The target was a DUF2158 domain-containing protein from Acetobacteraceae.

Target sequence: MAKHKFAVGDRVALLHNSSNINVRPGVYTIVRAMPVTSQGCQYRAKNTMDNHERVFDEVQLREA

Starting antibody Fv, numbered sequentially along each chain: VH: EVQLLESGPGLVKPSQTLSLTCTVSGGSRSILSYYLSWIRQHPGKGLEWIGYIFGSDNTVYNPSLKSRVAMSVDTSKNQFSLTLSSVTAADTAVYYCARSDPEYLAFDIWGQGTLVTVSS VL: DIQMTQSPSSLSASVGDRVTIACRASQSISIFLNWYQQKPGKAPKLLIYAASNLQSGVPSRFSGSGSGTDFTLTISSVRPEDFATYFCQQTATRLWTFGQGTKVDIK

Predicted complex (target, then binder):
């Protein structure tokens, strides 16, 4: 069973790939751990500077 | 307290590879916790961001240069490096290294810059 | 990628003048704009981050404002040491870009 690596309130840094080139890098704060799916763990996270939220896959994130 | 210093050859011949190293001194945090960038400035011109490296291998390069650019980090020496292949006279510039905090993404610390001249 | 356009390209001011420099982004960058000062022969120095936040050690006569596509750097009363070139920079995406610069000459 997949388990969430991050919890609400954790600070994470966005790792990039070609599919997220238009997303600001840097630090985000976990707002919600999404239900686990066959695709793995996802999170809703916000940029603390402008509070914009996005959903990220766990593999896109590291501890900040 | 934290200082960045560029080093490398000041003169490079056309078609060769330009190689620069930035040495980080001072500070208490790992250089892997910062965005580490190279920026260049052509004579009498503005600033051109070349790219960044975050962590050991997460890189983003300016699209106009990305086919010729590579960046790397050596944590044991507290250094990060730039290579630019197949240089021409158009690559003559002052090259700066800089770091940015992952929260603000602003270049709060810069090296002093090193002039690289591409000439026969 | 996001183009950053500064205006004017150059200006002259007397000591005590209010100086404003504009920076326009080709698309919205939210508040993710930084301002730098560069004196001849030296590396740039950070003045303002995230549109309006004054970097530690920067004199309070410098201020930044704006969001979205239009941003302004203001020097409320210019001093002789403010002779420099000023650059804006966006970090709203992976591809970071600078404005072309604004040269400020002090009379």
């Amino acid at each position: 069973m997949a388990k969430h690596k991050f919890a609400v309130g954790d600070r994470v840094a966005l790792l990039h790939n070609s599919s997220n080139i238009n997303v600001r890098p840097g630090v985000y704060t976990i707002v919600r751990a999404m239900p686990v799916t066959s695709q793995g763990c996802q999170y809703r996270a916000k940029n603390t500077m402008d509070n914009h939220e996005r959903v990220f896959d766990e593999v896109q994130l590291r501890e900040a | 307290e934290v200082q960045l210093l560029e080093s490398g050859p000041g003169l490079v011949k056309p078609s060769q590879t330009l190689s620069l190293t930035c040495t980080v001194s001072g500070g208490s945090r790992s250089i892997l916790s910062y965005y580490l960038s190279w920026i260049r400035q052509h004579p009498g011109k503005g600033l051109e961001w070349i790219g960044y490296i975050f962590g050991s291998d997460n890189t983003v390069y300016n699209p106009s240069l990305k086919s010729r650019v590579a960046m790397s980090v050596d944590t044991s020496k507290n250094q990060f490096s730039l290579t630019l292949s197949s240089v021409t006279a158009a690559d003559t510039a002052v090259y700066y290294c800089a770091r940015s905090d992952p929260e603000y993404l602003a270049f709060d610390i810069w090296g002093q810059g090193t002039l690289v001249t591409v000439s026969s | 990628d996001i183009q950053m356009t500064q205006s004017p390209s150059s200006l002259s001011a007397s000591v005590g003048d209010r100086v404003t420099i504009a920076c326009r982004a080709s698309q919205s960058i939210s508040i993710f704009l930084n301002w730098y000062q560069q004196k001849p022969g030296k590396a740039p120095k950070l003045l303002i981050y995230a549109a309006s936040n004054l970097q530690s050690g920067v004199p309070s006569r410098f201020s930044g404002s704006g969001s979205g596509t239009d941003f302004t750097l203001t020097i409320s009363s210019v001093r002789p040491e403010d002779f420099a070139t000023y650059f804006c920079q966006q970090t709203a995406t992976r591809l970071w870009t600078f404005g072309q610069g604004t040269k400020v000459d002090i009379k």

All structures and outcomes described here were computed, and none was measured experimentally.

The first variant combined heavy L105N, light F32Y and light R94K. Heavy Leu105 lay against target Arg24, Pro25 and Gly26, and light Phe32 against target Arg24, Asn47, Met49 and Asp50. Light Arg94 touched target His16, Ile21 and Pro25. For these edits, predicted binding was far lower. No reliable complex emerged to explain why, and the starting design remained the baseline.

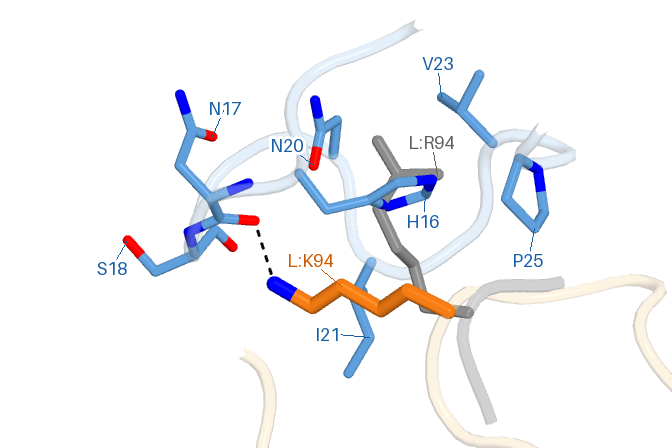
Light R94K is shown near target His16, Ile21 and Pro25, with the old side chain gray, the new one orange and target residues blue. Throughout, dashed lines are the polar contacts of just the one model drawn; the discussion ignores those that don't recur across predictions.

Heavy Y35F was paired with heavy V60A. The tyrosine packed against target Pro25 and Gly26 and hydrogen-bonded to the latter's backbone, while the valine touched target His16. When these edits were introduced, predicted binding improved, and the variant became the baseline. Heavy Phe35 kept the packing without the hydrogen bond, and heavy Ala60 made no steady contact. The ring apparently sufficed at heavy position 35, although either edit could have supplied the gain.

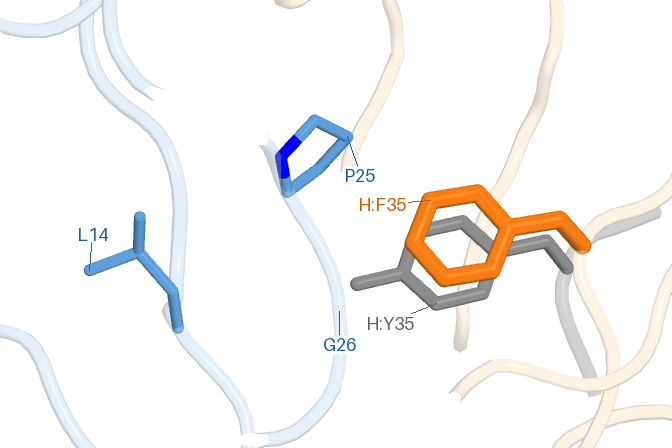
Heavy Y35F is shown beside target Leu14, Pro25 and Gly26.

Light I31T, T91V and A92L followed. The isoleucine rested on target Met49 and Asp50, and the other two residues hydrogen-bonded through their backbones to target Arg24. Introduced into the baseline, these edits produced a large loss in predicted binding and were discarded. Light Val91 kept its bond, but light Thr31 and Leu92 only grazed the target, and heavy Glu103 and Leu105 lost contacts with target Arg24. A looser hold on that arginine may have contributed.

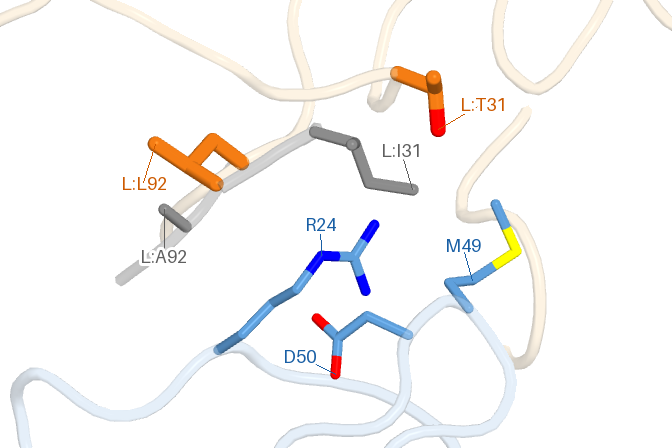
Light A92L and I31T are shown with target Arg24, Met49 and Asp50.

Heavy G55R and L105F replaced a glycine that skirted target Arg62 and a leucine that packed against target Arg24 and Pro25. For this pair, computed binding was far lower, and the baseline stood. The variant could not be placed confidently on the target, so charge repulsion and crowding by the new ring remained only possibilities.

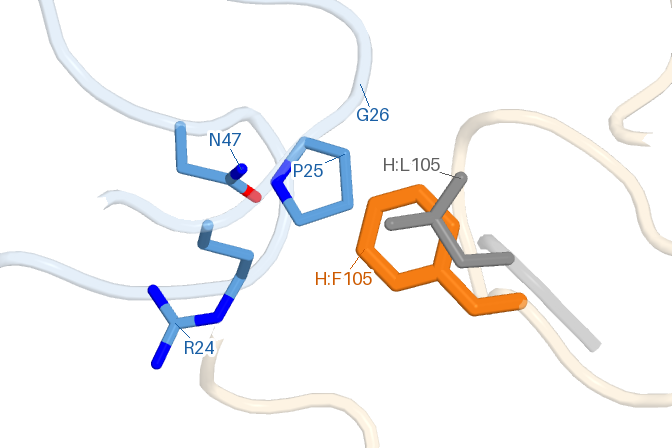
Heavy L105F is shown among target Arg24, Pro25, Gly26 and Asn47.

Heavy F54L came with light L95Y. The original phenylalanine touched target Ala13 and Arg62, and the original leucine touched target Ile21. When both edits entered the baseline, predicted binding weakened, and neither was kept. Light Tyr95 still reached target Ile21, whereas heavy Leu54 lost target Ala13. Leucine may have covered this surface less fully than a broad ring, though its effect was not isolated.

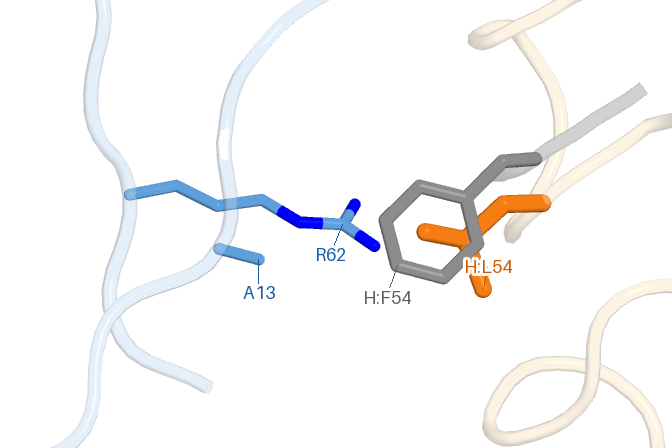
Heavy F54L is shown with target Ala13 and Arg62.

Light F32M, T91L and A92G altered neighbors of target Arg24. The phenylalanine packed against it, while the threonine and alanine held it through backbone hydrogen bonds. Introduced together, the edits produced a large predicted loss in binding and were dropped. No dependable binding geometry was found, leaving the cause unresolved.

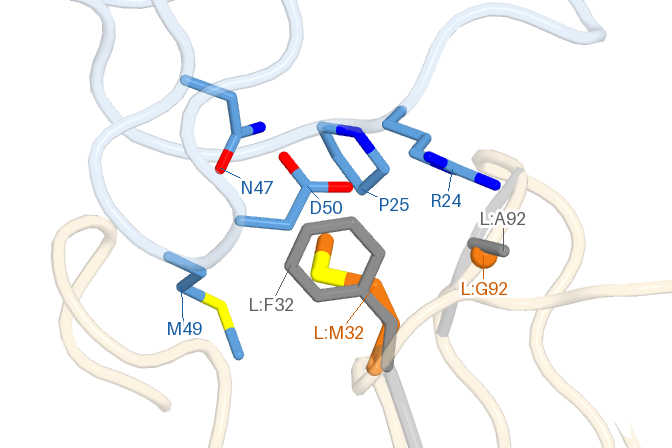
Light F32M and A92G are shown around target Arg24, Asn47, Met49 and Asp50.

Another variant joined heavy L105N with light A92Y and R94V. The leucine touched target Arg24 and Pro25, and the alanine shared a backbone hydrogen bond with target Arg24. Light Arg94 packed against target His16 and Ile21 and bonded to the backbones of target Asn17 and Ile21. For this combination, predicted binding was higher, and it became the baseline.

Heavy Asn105 hydrogen-bonded to the backbone of target Pro25, light Tyr92 preserved its backbone bond, and light Val94 packed against target His16, Ile21 and Pro25. The new bond or the compact valine may have helped. Because heavy L105N had also appeared in the first variant, the opposite outcomes showed why an edit could not be judged apart from its companions.

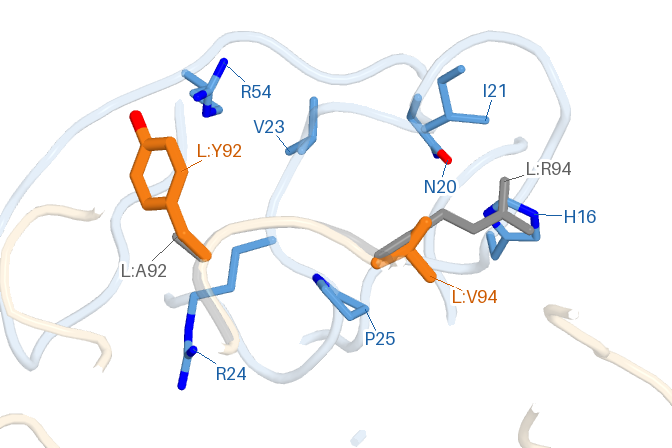
Light R94V and A92Y are shown with target His16, Ile21, Arg24 and Pro25.

Heavy N105I, light Y92A and light V94S changed the same positions. The asparagine bonded to target Pro25, the tyrosine's backbone bonded to target Arg24, and the valine lay against target His16, Ile21 and Pro25. When these edits were made, modelled binding improved, and all were carried into the baseline.

Heavy Ile105 packed against target Arg24 and Pro25, and light Ala92 retained the backbone bond. Light Ser94 hydrogen-bonded to target His16 and restored the backbone link with target Ile21. Elsewhere, heavy Glu103 regained bonds to target Arg24 and Thr48. A small hydroxyl side chain plausibly suited the polar histidine ring, although the gain belonged to the whole set.

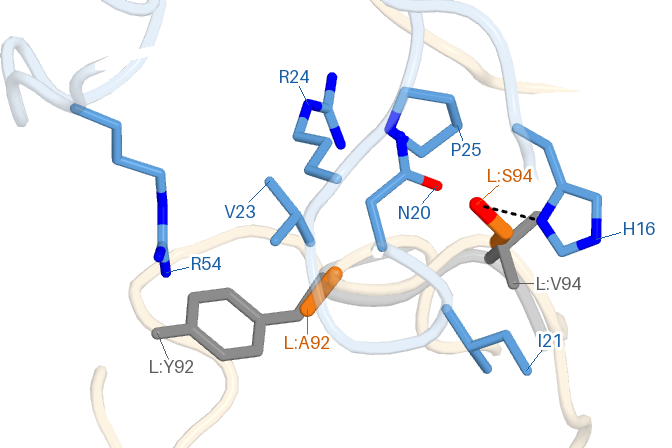
Light V94S and Y92A are shown with target His16, Ile21, Arg24 and Pro25.

Heavy Y104F was combined with light T93G. The tyrosine rested on target Met49 and bonded through its backbone to target Arg24, while the threonine touched target Asn22. Introduced into the baseline, the pair produced essentially no change in predicted binding and was not adopted. Heavy Phe104 preserved both interactions, and light Gly93 merely brushed the target loop. Neither the tyrosine hydroxyl nor the threonine side chain appeared essential.

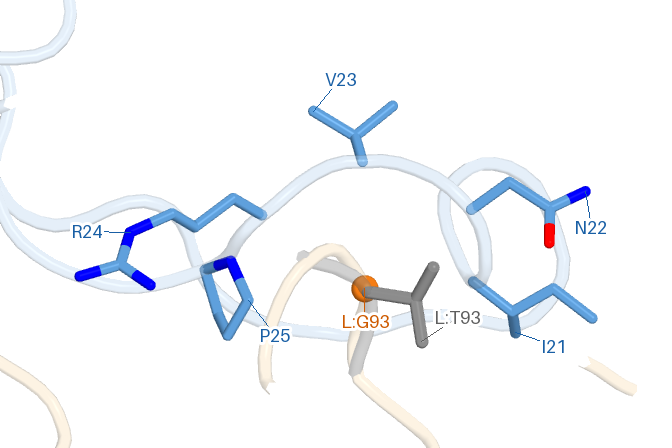
Light T93G is shown along target residues Ile21 to Pro25.

Heavy E103Y was tried with light Y49F and T93F. The glutamate formed a salt bridge with target Arg11 and bonded to target Arg24 and Thr48. The framework tyrosine grazed target Met49, and the threonine touched target Asn22. For this variant, predicted binding was far lower, and it was discarded. Removing the glutamate's charge was a plausible cause, but the complex was too uncertain to tell.

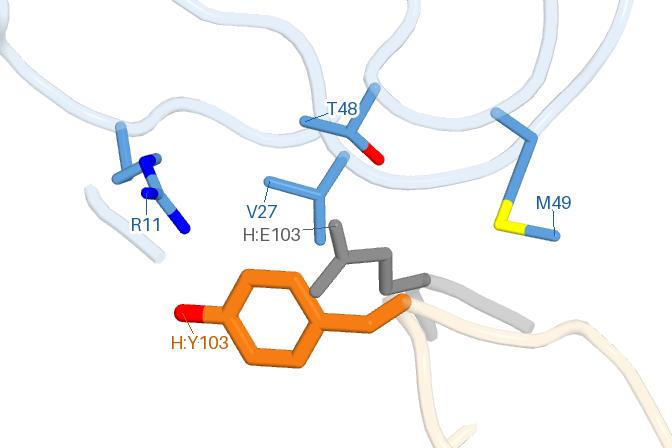
Heavy E103Y is shown with target Arg11, Val27, Thr48 and Met49.

Heavy Y52R and N58Y accompanied light S94G. The tyrosine scarcely reached target His16 and Pro25, the asparagine touched target Leu15 and bonded to the backbone of target His16, and the serine bonded to target His16 and Ile21. When these edits were introduced, expected binding weakened, so the baseline stayed. Heavy Arg52 gained a bond to target His16, but heavy Tyr58 and light Gly94 made none with it, and heavy Tyr104 lost its bond to target Arg24. The new contacts probably did not repay those losses.

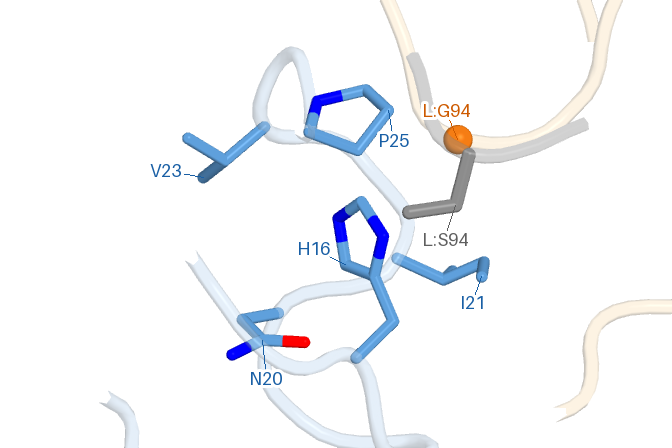
Light S94G is shown with target His16, Ile21 and Pro25.

Heavy Y52N and P102T replaced the same peripheral tyrosine and a proline that packed against target Val27 and shared a backbone hydrogen bond with it. Introduced into the baseline, they produced a large loss in computed binding and were rejected. Proline's rigidity may have shaped the loop for that bond, though no trustworthy complex was available to check.

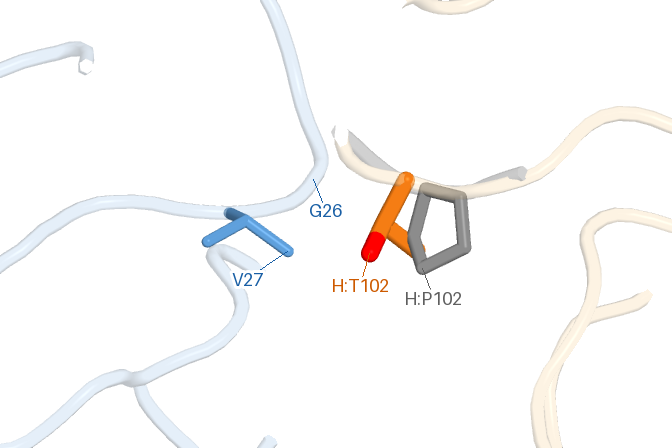
Heavy P102T is shown beside target Gly26 and Val27, with the variant laid onto the baseline's pose.

Heavy E103D came with light I31W and L95Y. The glutamate paired with target Arg11 and lay against target Val27 and Thr48, the isoleucine touched target Met49 and Asp50, and the leucine touched target Ile21. For these edits, predicted binding was far lower, and none was kept.

Heavy Asp103 retained the salt bridge but lost the packing, while heavy Pro102 and Tyr104 lost their backbone bonds. Light Trp31 bonded to the backbone of target Met49, and light Tyr95 still touched target Ile21. The shorter acid may have pulled its loop out of position, although the bulky light-chain edits could also have shifted the fit.

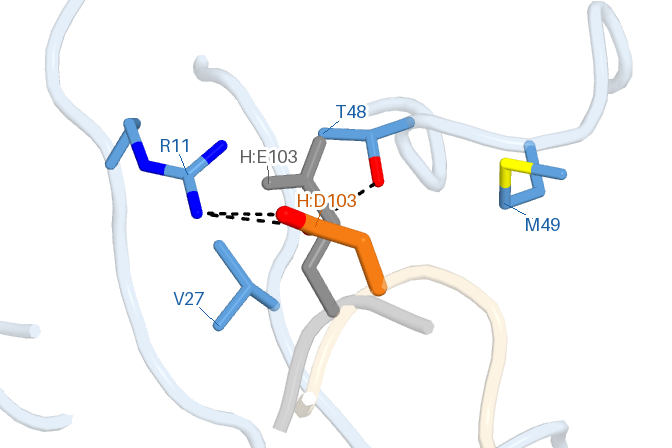
Heavy E103D is shown with target Arg11, Val27, Thr48 and Met49.

Heavy E103G, light A92P and light S94T altered the glutamate paired with target Arg11, the alanine bonded to target Arg24 and the serine bonded to target His16 and Ile21. When they were introduced, modelled binding weakened greatly, and the baseline stood. The new contacts could not be resolved, but glycine's lack of charge and proline's constrained backbone were both plausible causes.

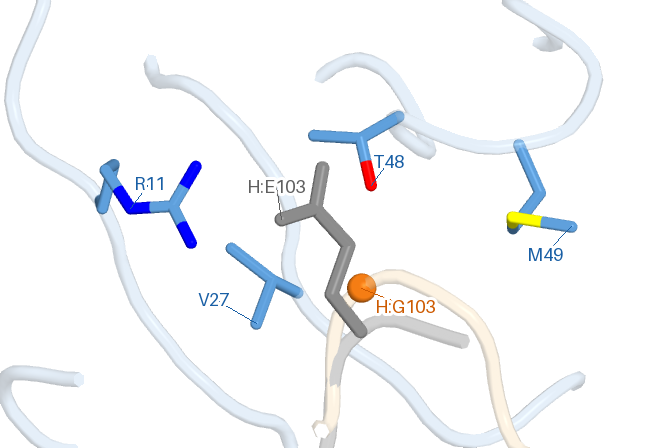
Heavy E103G is shown near target Arg11, Val27, Thr48 and Met49.

Heavy F35H and A60S were joined by light S30E. The phenylalanine covered target Pro25 and Gly26, the alanine now touched target His16, and the serine hydrogen-bonded to target Asp50. Introduced into the baseline, the edits produced a large predicted loss in binding and were dropped. Heavy Ser60 kept its contact, but heavy His35 only brushed the target. Light Glu30 bonded to target His52 yet sat close to the like charge of target Asp50, and light Ile31 lost its packing. Repulsion and poorer packing probably both contributed.

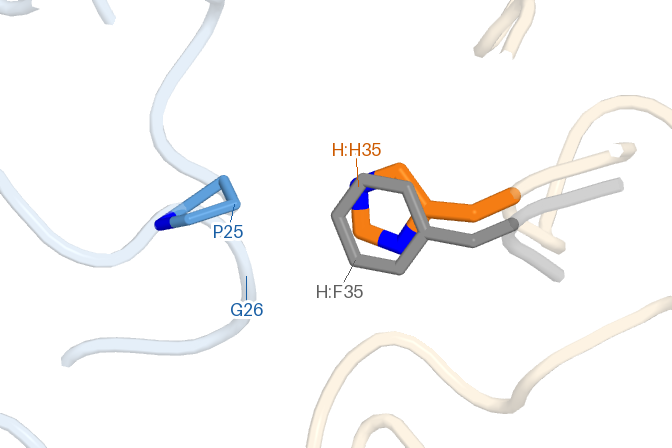
Heavy F35H is shown beside target Pro25 and Gly26.

The best design overall was the eighth variant, which carried heavy Y35F, V60A and L105I and light R94S relative to the start. Its predicted binding was far better than the starting design's, and its interface was modelled with confidence.

Final design: VH: EVQLLESGPGLVKPSQTLSLTCTVSGGSRSILSYFLSWIRQHPGKGLEWIGYIFGSDNTAYNPSLKSRVAMSVDTSKNQFSLTLSSVTAADTAVYYCARSDPEYIAFDIWGQGTLVTVSS VL: DIQMTQSPSSLSASVGDRVTIACRASQSISIFLNWYQQKPGKAPKLLIYAASNLQSGVPSRFSGSGSGTDFTLTISSVRPEDFATYFCQQTATSLWTFGQGTKVDIK

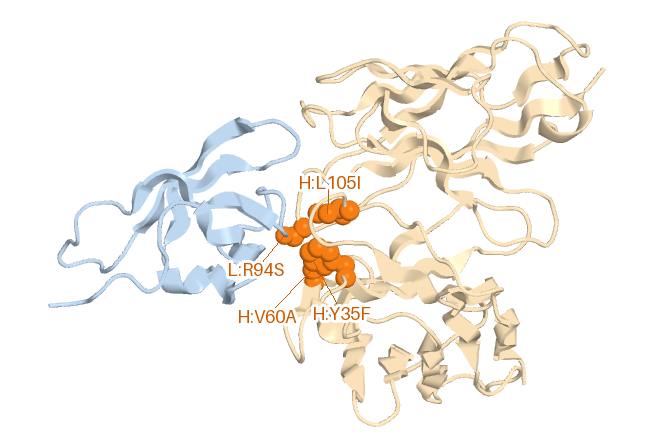
The whole final complex is shown with the target pale blue, the binder pale orange and the side chains that differ from the start as orange spheres.

The predictions favored a binder that enclosed target Arg24 and Pro25, with phenylalanines at heavy 35 and light 32, isoleucine at heavy 105, and backbone hydrogen bonds from heavy 103 and 104 and light 91 and 92. Around this center, they favored proline at heavy 102 against target Val27, glutamate at heavy 103 reaching target Arg11, and an aromatic ring at heavy 54 over target Ala13. Target His16 was best served by asparagine at heavy 58 and small side chains at heavy 60 and light 94, and target Met49 and Asp50 by hydrophobic light Ile31 and neutral, polar light Ser30.

Heavy 104 and light 93 appeared to tolerate trimming. The predictions argued against shortening or removing the acid at heavy 103, replacing heavy Pro102, disturbing the backbone bonds to target Arg24, or placing negative charge beside target Asp50. Because every variant combined edits, each of these preferences remained an inference.